Scientist: The target is 4-hydroxybenzoyl-CoA thioesterase from Alphaproteobacteria, with the sequence: MSQAPLFHIDVQISFGHCDAAGIVFYPNYFRWFDRCFHTFLLHRHGGHAAVCKQTGSRGIGLMSADAKFRSPGLDGDLLTVEMGQPVWGKRSLTLPYRGLVGERILIEGEETRGIFAEVDGRLTAAPTDTLRQIIEG

The starting minibinder is: SELSEFFFLNYYILMDLLEKFHDKYKEFVEEGAKKAEFVLPKGVVITYKRDKDGNPSIKIKLVKNVDEESESVKFIYKKKDQ

Here is the predicted structure of the unmutated complex.
């Protein structure tokens, strides 16, 4: 399955990222997925606020986040966090992630996000068409 | 179909929940269970799973149709027998 990532960041894992068992404290992987998405927006599309202005949205929020842990990350590892191509739904997008040390896949993750806009004083998930055009177009 | 009020996971709430459930996750991994599910207030569901190769996973999601009148629903942490 050859799927070049849409974007990536590198994370130098250090002692403070690890728990008492000597492995990465797993919530950090979710921090790094979120960082990868927002770094992508910043570097490619002007950042979260600019995209929200362009789409008329109040935010690009999370509906779900998940991770499967294939092997532990360790103090000193150089982790590459890759974000793949979004899978577009009508009112959501799904963002796949991988975390690698060298060629070894340590973690696979996924986020489902929505564009939240105010309609009649209430936040609702807006269609993704405009966001898709910004990202792909 | 009627629009319902939408809730989304605030990033900081997500991180707080992951940290608070850290011991529960470690227990799940150590006990070798195949699935555990925690239904929390405001429609938040945390699911732990293990695939056939033994790889554990965590999912946190917001479920739109969760009854807001429920205060707190404790999930029964289940361990699958062989």
């Amino acid at each position: 399955m050859s799927q070049a990532p849409l974007f990536h960041i590198d994370v130098q894992i250090s002692f403070g990222h690890c728990d008492a068992a000597g492995i990465v404290f797993y919530p950090n992987y979710f921090r790094w997925f979120d960082r990868c998405f927002h770094t992508f927006l910043l570097h490619r599309h002007g950042g979260h606020a600019a995209v929200c202005k362009q789409t008329g949205s109040r935010g690009i929020g999370l509906m779900s986040a998940d991770a499967k842990f294939r092997s532990p990350g360790l103090d000193g590892d150089l982790l590459t966090v890759e974000m793949g191509q979004p899978v577009w739904g009508k009112r959501s997008l799904t963002l796949p992630y991988r975390g690698l040390v060298g060629e070894r896949i340590l973690i696979e993750g996924e986020e489902t996000r929505g564009i939240f806009a105010e309609v009649d004083g209430r936040l609702t998930a807006a269609p993704t068409d405009t966001l898709r055009q910004i990202i792909e177009g | 179909s009627e629009l319902s009020e939408f809730f989304f996971l605030n990033y900081y709430i997500l991180m707080d929940l992951l940290e608070k459930f850290h011991d529960k996750y470690k227990e799940f991994v150590e006990e070798g269970a195949k699935k555990a599910e925690f239904v929390l207030p405001k429609g938040v569901v945390i699911t732990y799973k293990r695939d056939k190769d033994g790889n554990p996973s965590i999912k946190i999601k917001l479920v739109k149709n969760v009854d807001e009148e429920s205060e707190s629903v404790k999930f029964i942490y289940k361990k699958k027998d062989q």

Colleague: All the structures and binding outcomes here are computational predictions, and none comes from an assay.

Scientist: The first round is I60F, in the binder's third strand. What happens?

Colleague: The design is less likely to bind, by the model. Both residues make a backbone hydrogen bond to target A65, so the strand pairing survives. The contacts don't explain the drop, though a rigid ring may be too bulky here. The starting design remains the current lead.

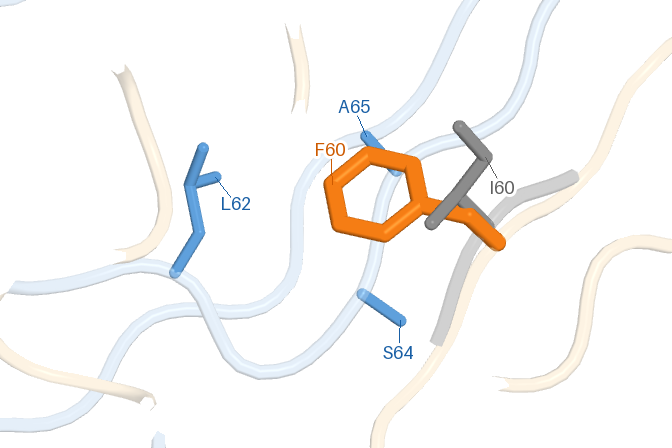
Close-up of I60F with target L62, S64 and A65, showing the old side chain in gray, the new one in orange and target residues in blue. Each close-up shows one of several predicted models, with close polar atoms joined by dashes; the text goes by what most predictions agree on, which may be fewer bonds.

Scientist: What about K59P, next door?

Colleague: The model makes binding far less likely. The lysine lies against target D66, whereas with proline the binder cannot be placed with any confidence. Proline lacks a backbone NH and fits poorly within a sheet, so it probably distorts the strand that pairs with the target.

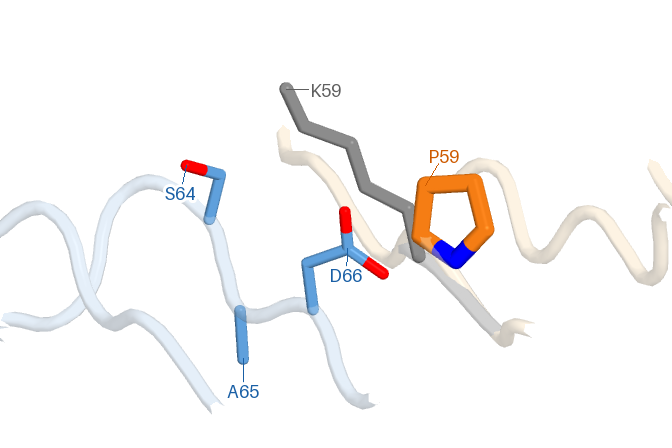
The K59P replacement with target S64, A65 and D66.

Scientist: And H22Y, in the binder's first helix?

Colleague: This design is more likely to bind, by the model, and becomes the current lead. Histidine touches target F25 and Y26. Tyrosine keeps both, reaches target P27 and D19, and hydrogen-bonds to that aspartate. A longer aromatic side chain with a hydroxyl tip seems to suit a patch where rings lie beside an acid.

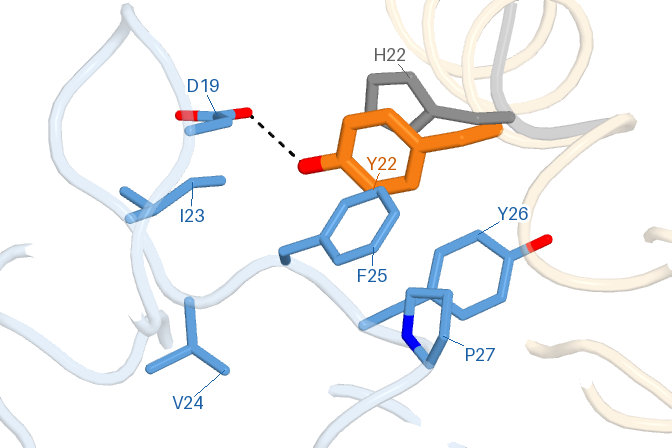
H22Y with target D19, I23, V24, F25, Y26 and P27.

Scientist: Back in the third strand, how does I60V compare?

Colleague: Predicted binding is about as likely as for the current lead, which keeps its isoleucine. Valine holds the backbone bond to target A65 but loses the side-chain contact with it, and binder E5 loses its salt bridge to target R122. Given the phenylalanine result, this position seems to accept trimming more readily than added bulk.

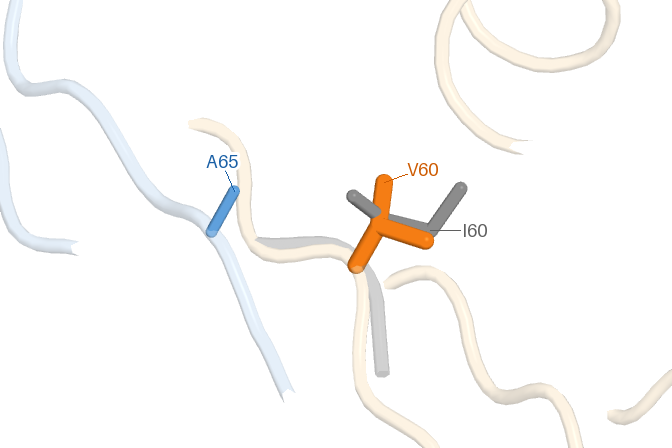
I60V beside target A65.

Scientist: What does Y25F do in the first helix?

Colleague: It leaves the modelled chance of binding essentially unchanged, so the tyrosine stays. Either ring rests against target Y26 and F69, which suggests that the hydroxyl adds little at this aromatic patch.

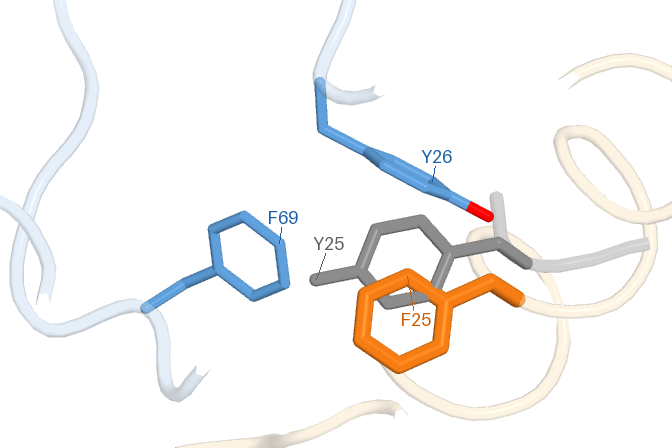
Y25F with target Y26 and F69.

Scientist: How does I58M fare, in the third strand?

Colleague: It is about level with the current lead in the model, and is not kept. Methionine preserves isoleucine's contacts with target Y26 and F69 and its backbone bond to A67, while also reaching F30 and D66. Elsewhere, a hydrogen bond to target Y26 from binder L18 gives way to one from binder Y48. A flexible hydrophobic chain apparently fits, without a net gain.

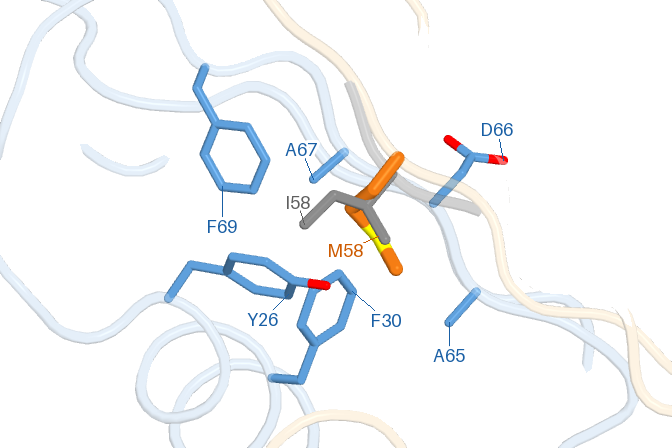
I58M with target Y26, F30, A65, D66, A67 and F69.

Scientist: What comes of reversing a charge in the first helix with K26E?

Colleague: Binding becomes much less likely, by the model. The binder's lysine only grazes target D19, and glutamate has no lasting contact with the target. The binder repositions, and its F8 leaves target G61 and F116. Repulsion between the new glutamate and target D19 is a plausible cause, so even a marginal contact may constrain the charge.

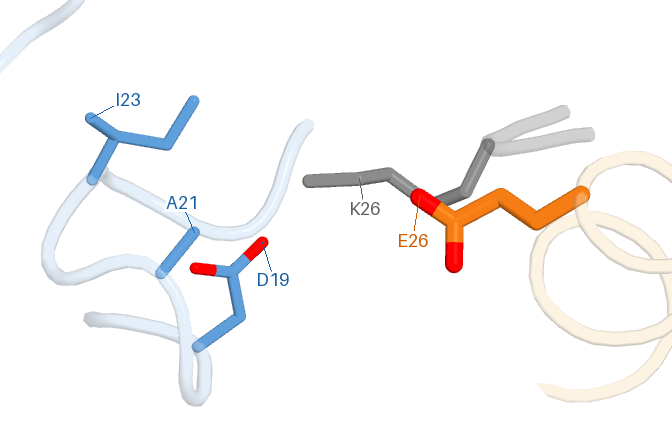
K26E with target D19, A21 and I23.

Scientist: And L9W, in the loop before that helix?

Colleague: The predicted likelihood of binding hardly moves, and leucine stays. Leucine touches target L62 and shares a backbone hydrogen bond with it. Tryptophan meets target H48 instead, with the binder sitting differently. Binder N10 now bonds to the backbone of target L62, which may make up for the loss.

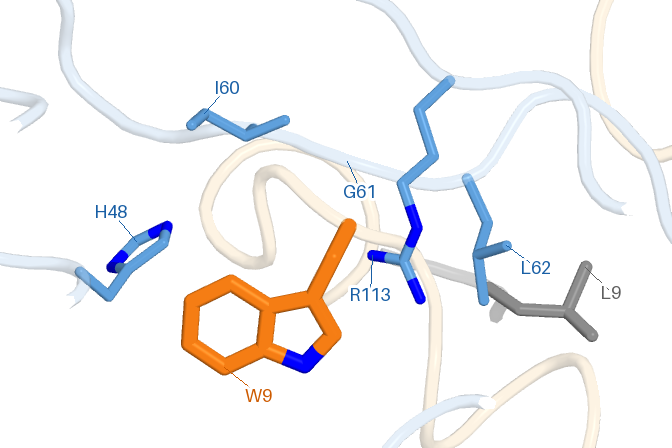
L9W with target H48, I60, G61, L62 and R113, the old binder laid onto the new pose.

Scientist: What about P56Y, in the third strand?

Colleague: It is neither more nor less likely to bind, by the model, so proline remains. Both residues form a backbone hydrogen bond with target F69. The ring adds no contact of its own, suggesting that this position works mainly through its main chain.

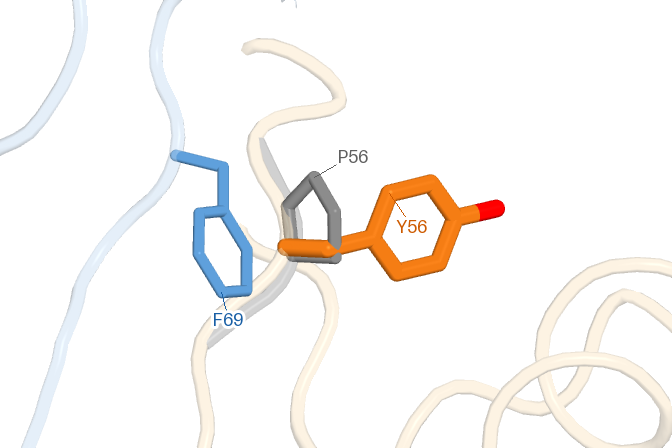
P56Y next to target F69.

Scientist: And a tyrosine two positions along, I58Y?

Colleague: That design is far less likely to bind in the model. Tyrosine keeps isoleucine's contacts and adds side-chain contact with target F30 and A67. However, binder L18 loses its hydrogen bond to target Y26, and binder I60 loses side-chain contact with A65. Methionine also costs the L18 bond without harm, so a likelier explanation is that a rigid ring crowds a space where aliphatic chains fit.

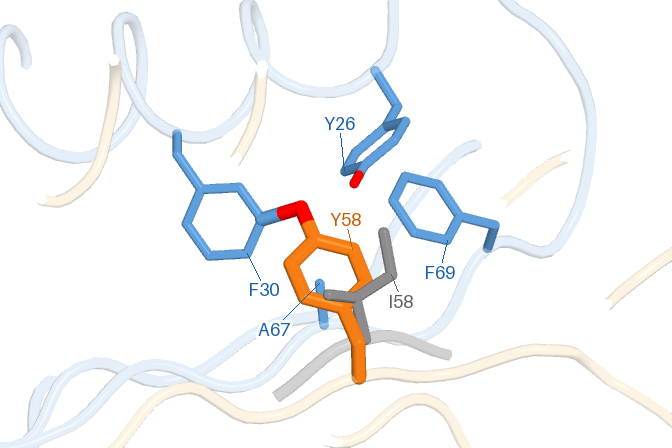
I58Y with target Y26, F30, A67 and F69.

Scientist: Returning to the first helix, what does Y25L give?

Colleague: A design the model finds less likely to bind. Leucine fails to hold the tyrosine's contacts with target Y26 and F69. The binder moves, and its L9 separates from target L62. Since phenylalanine is tolerated, the reach and flat face of an aromatic ring appear to matter here.

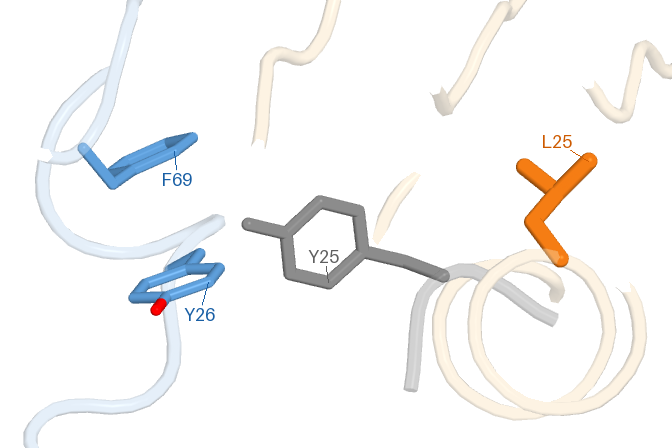
Y25L with target Y26 and F69.

Scientist: How about F8W, in the loop near the binder's N-terminus?

Colleague: Its predicted chance of binding is much the same, and the current lead stands. Phenylalanine nestles among target G61, M63, G114, F116 and A125, while tryptophan finds no consistent partner and the binder settles differently. The contacts don't explain why losing all that costs so little.

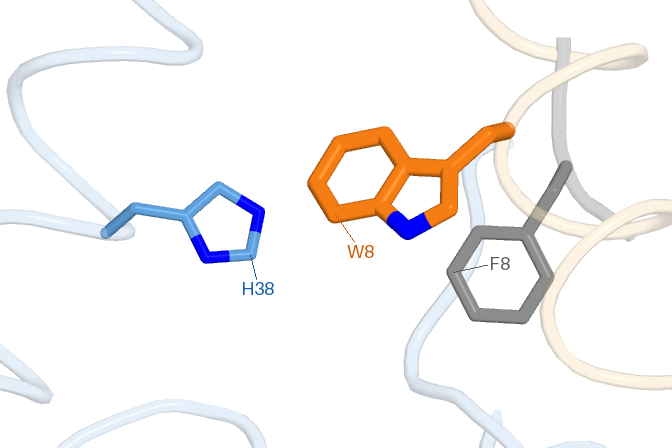
F8W with target H38, the old binder laid onto the new pose.

Scientist: What happens with L14V, in the first helix?

Colleague: By the model, binding is about as likely as before, and leucine is retained. It only brushes target L62, and the shorter valine makes no dependable contact. There seems to be little interaction to lose.

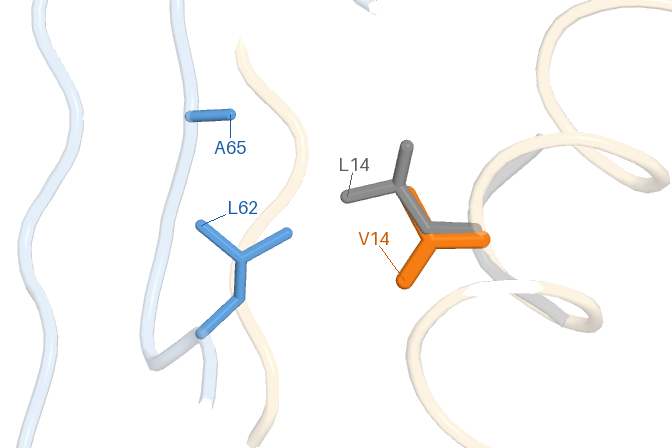
L14V with target L62 and A65.

Scientist: And L18W, a turn further along?

Colleague: The modelled likelihood of binding falls sharply. Leucine sits against target Y26, P27 and F30, with a backbone hydrogen bond to Y26. Tryptophan touches only target F25 and P27, the binder is displaced, and its E19 loses a salt bridge to target R31. The large ring probably cannot fit where leucine does and pushes the helix out of place.

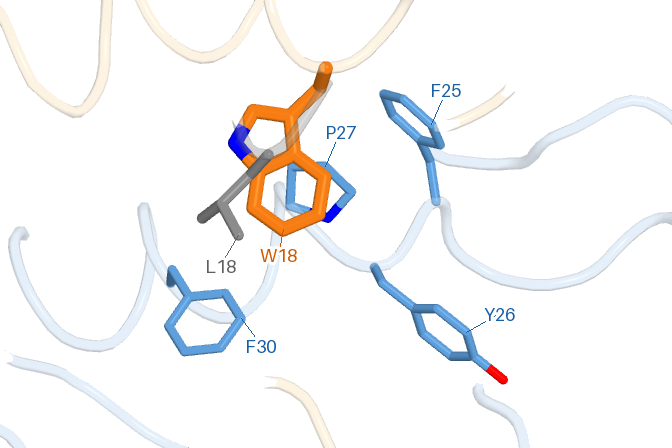
L18W with target F25, Y26, P27 and F30.

Scientist: What does M15I do, on the same face of that helix?

Colleague: It makes binding more likely, by the model, and this design becomes the current lead, carrying Y22 with it. Methionine touches target P27, F30 and R31, and isoleucine keeps the latter two. Binder N55 gains contact with target R70, while binder Y22 loses P27. The contacts give no clear reason, but a compact, less flexible hydrophobic group may sit better against F30 and the stem of R31.

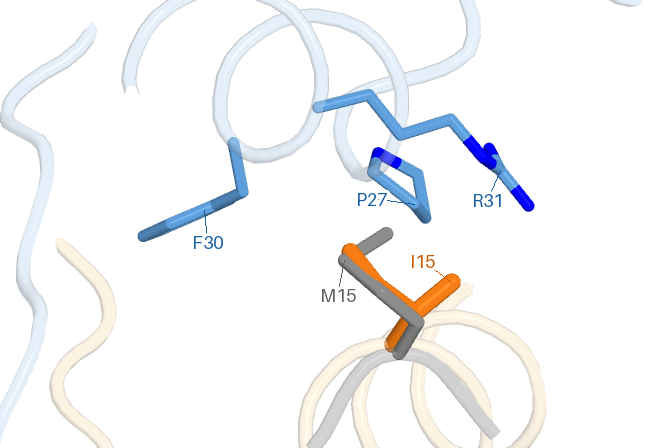
M15I with target P27, F30 and R31.

Scientist: How does S57L turn out, in the third strand?

Colleague: It is much less likely to bind than the current lead, according to the model. Serine and leucine both touch target K68. Binder F6 loses target A125 and binder N55 loses R70, but those changes hardly explain so large a fall. A small polar residue may simply suit the charged lysine better than a bulky hydrophobic one.

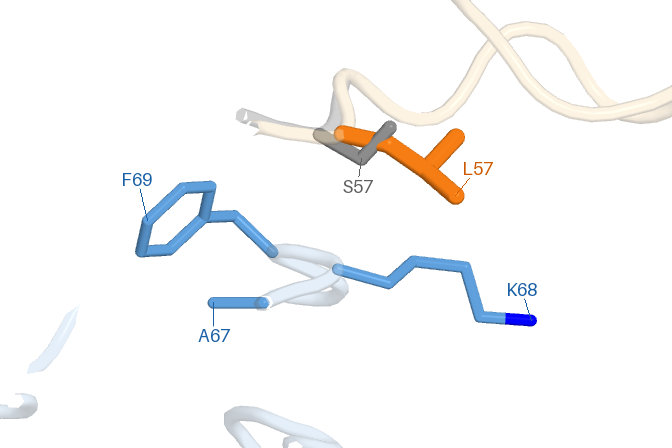
S57L with target A67, K68 and F69.

Scientist: And P56N, just before it?

Colleague: The model sees no real change in the chance of binding, so proline stays. Asparagine makes the same backbone bond to target F69 as proline and tyrosine do. That such different side chains perform alike supports a main-chain role.

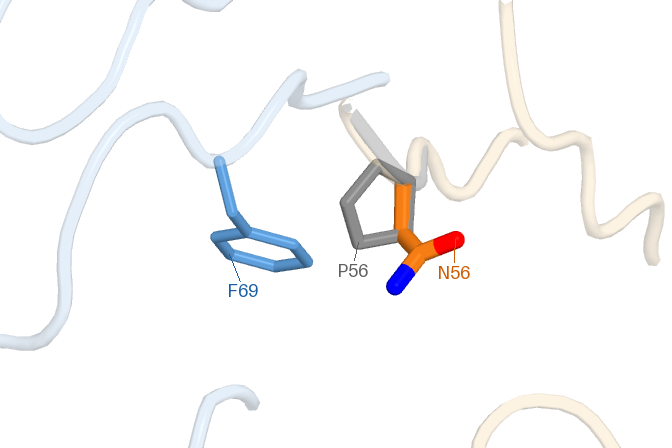
P56N beside target F69.

Scientist: What about F7Q, in the N-terminal loop?

Colleague: Binding is roughly as likely in the prediction, and the replacement is not adopted. Phenylalanine only skims target L62 and M63, and glutamine has no persistent contact. The ring apparently contributes little to the interface.

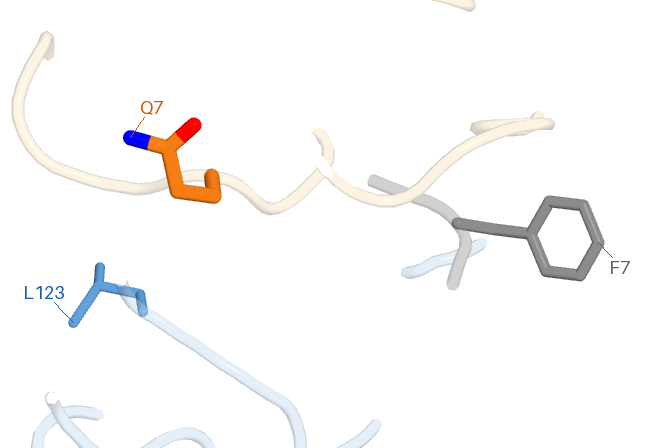
F7Q with target L123, the old binder laid onto the new pose.

Scientist: And I15E, in the first helix?

Colleague: This one is less likely to bind, by the model, so isoleucine remains. Glutamate forms a salt bridge with target R31 but gives up the nonpolar contacts with F30 and R31. The binder shifts, and its L9 loses the backbone bond to target L62. Pairing charges here seems not to repay the loss of the hydrophobic contact that both methionine and isoleucine supply.

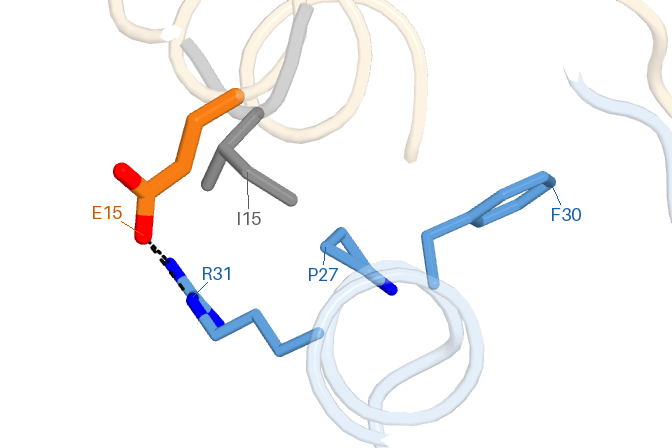
I15E with target P27, F30 and R31.

Scientist: Which design comes out best overall?

Colleague: The one carrying H22Y and M15I. By the model it is far more likely to bind than the starting design, and its interface is predicted with confidence. Its sequence is: SELSEFFFLNYYILIDLLEKFYDKYKEFVEEGAKKAEFVLPKGVVITYKRDKDGNPSIKIKLVKNVDEESESVKFIYKKKDQ

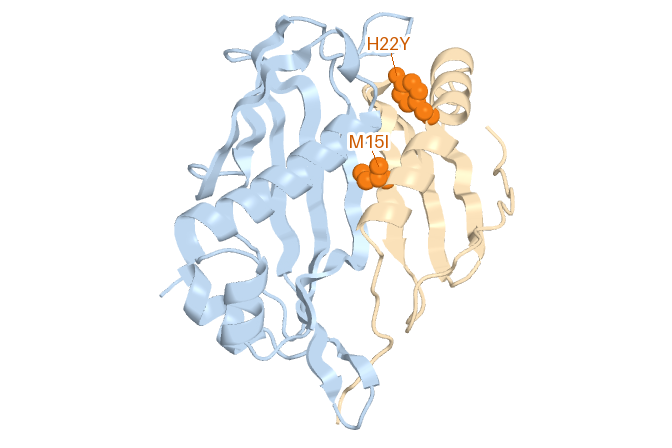
The whole final complex, with the target in pale blue, the binder in pale orange and the side chains that differ from the start as orange spheres.

Scientist: So what does this target want from a binder?

Colleague: The predictions favor a paired strand beside a closely fitted helix. Binder positions 56, 58, 60 and 62 make backbone bonds to target F69, A67, A65 and M63. Along that strand, the model prefers aliphatic side chains at 58 and 60 and serine over leucine at 57, while 56 is permissive.

On the binder's helix, it favors isoleucine at 15 and leucine at 18 against the target's F30 region, tyrosine at 22 to reach target D19, and an aromatic ring at 25 against target Y26 and F69. In the final design, binder K26 and E19 form salt bridges with target D19 and R31, respectively. Binder positions 7, 8, 9 and 14 tolerate the replacements tried, without gain.

The predictions argue against proline at binder position 59, bulky rings at 18, 58 or 60, and acids at 15 or 26. At this site, an extra contact or salt bridge seems of little use if it disturbs the fit of the helix and strand.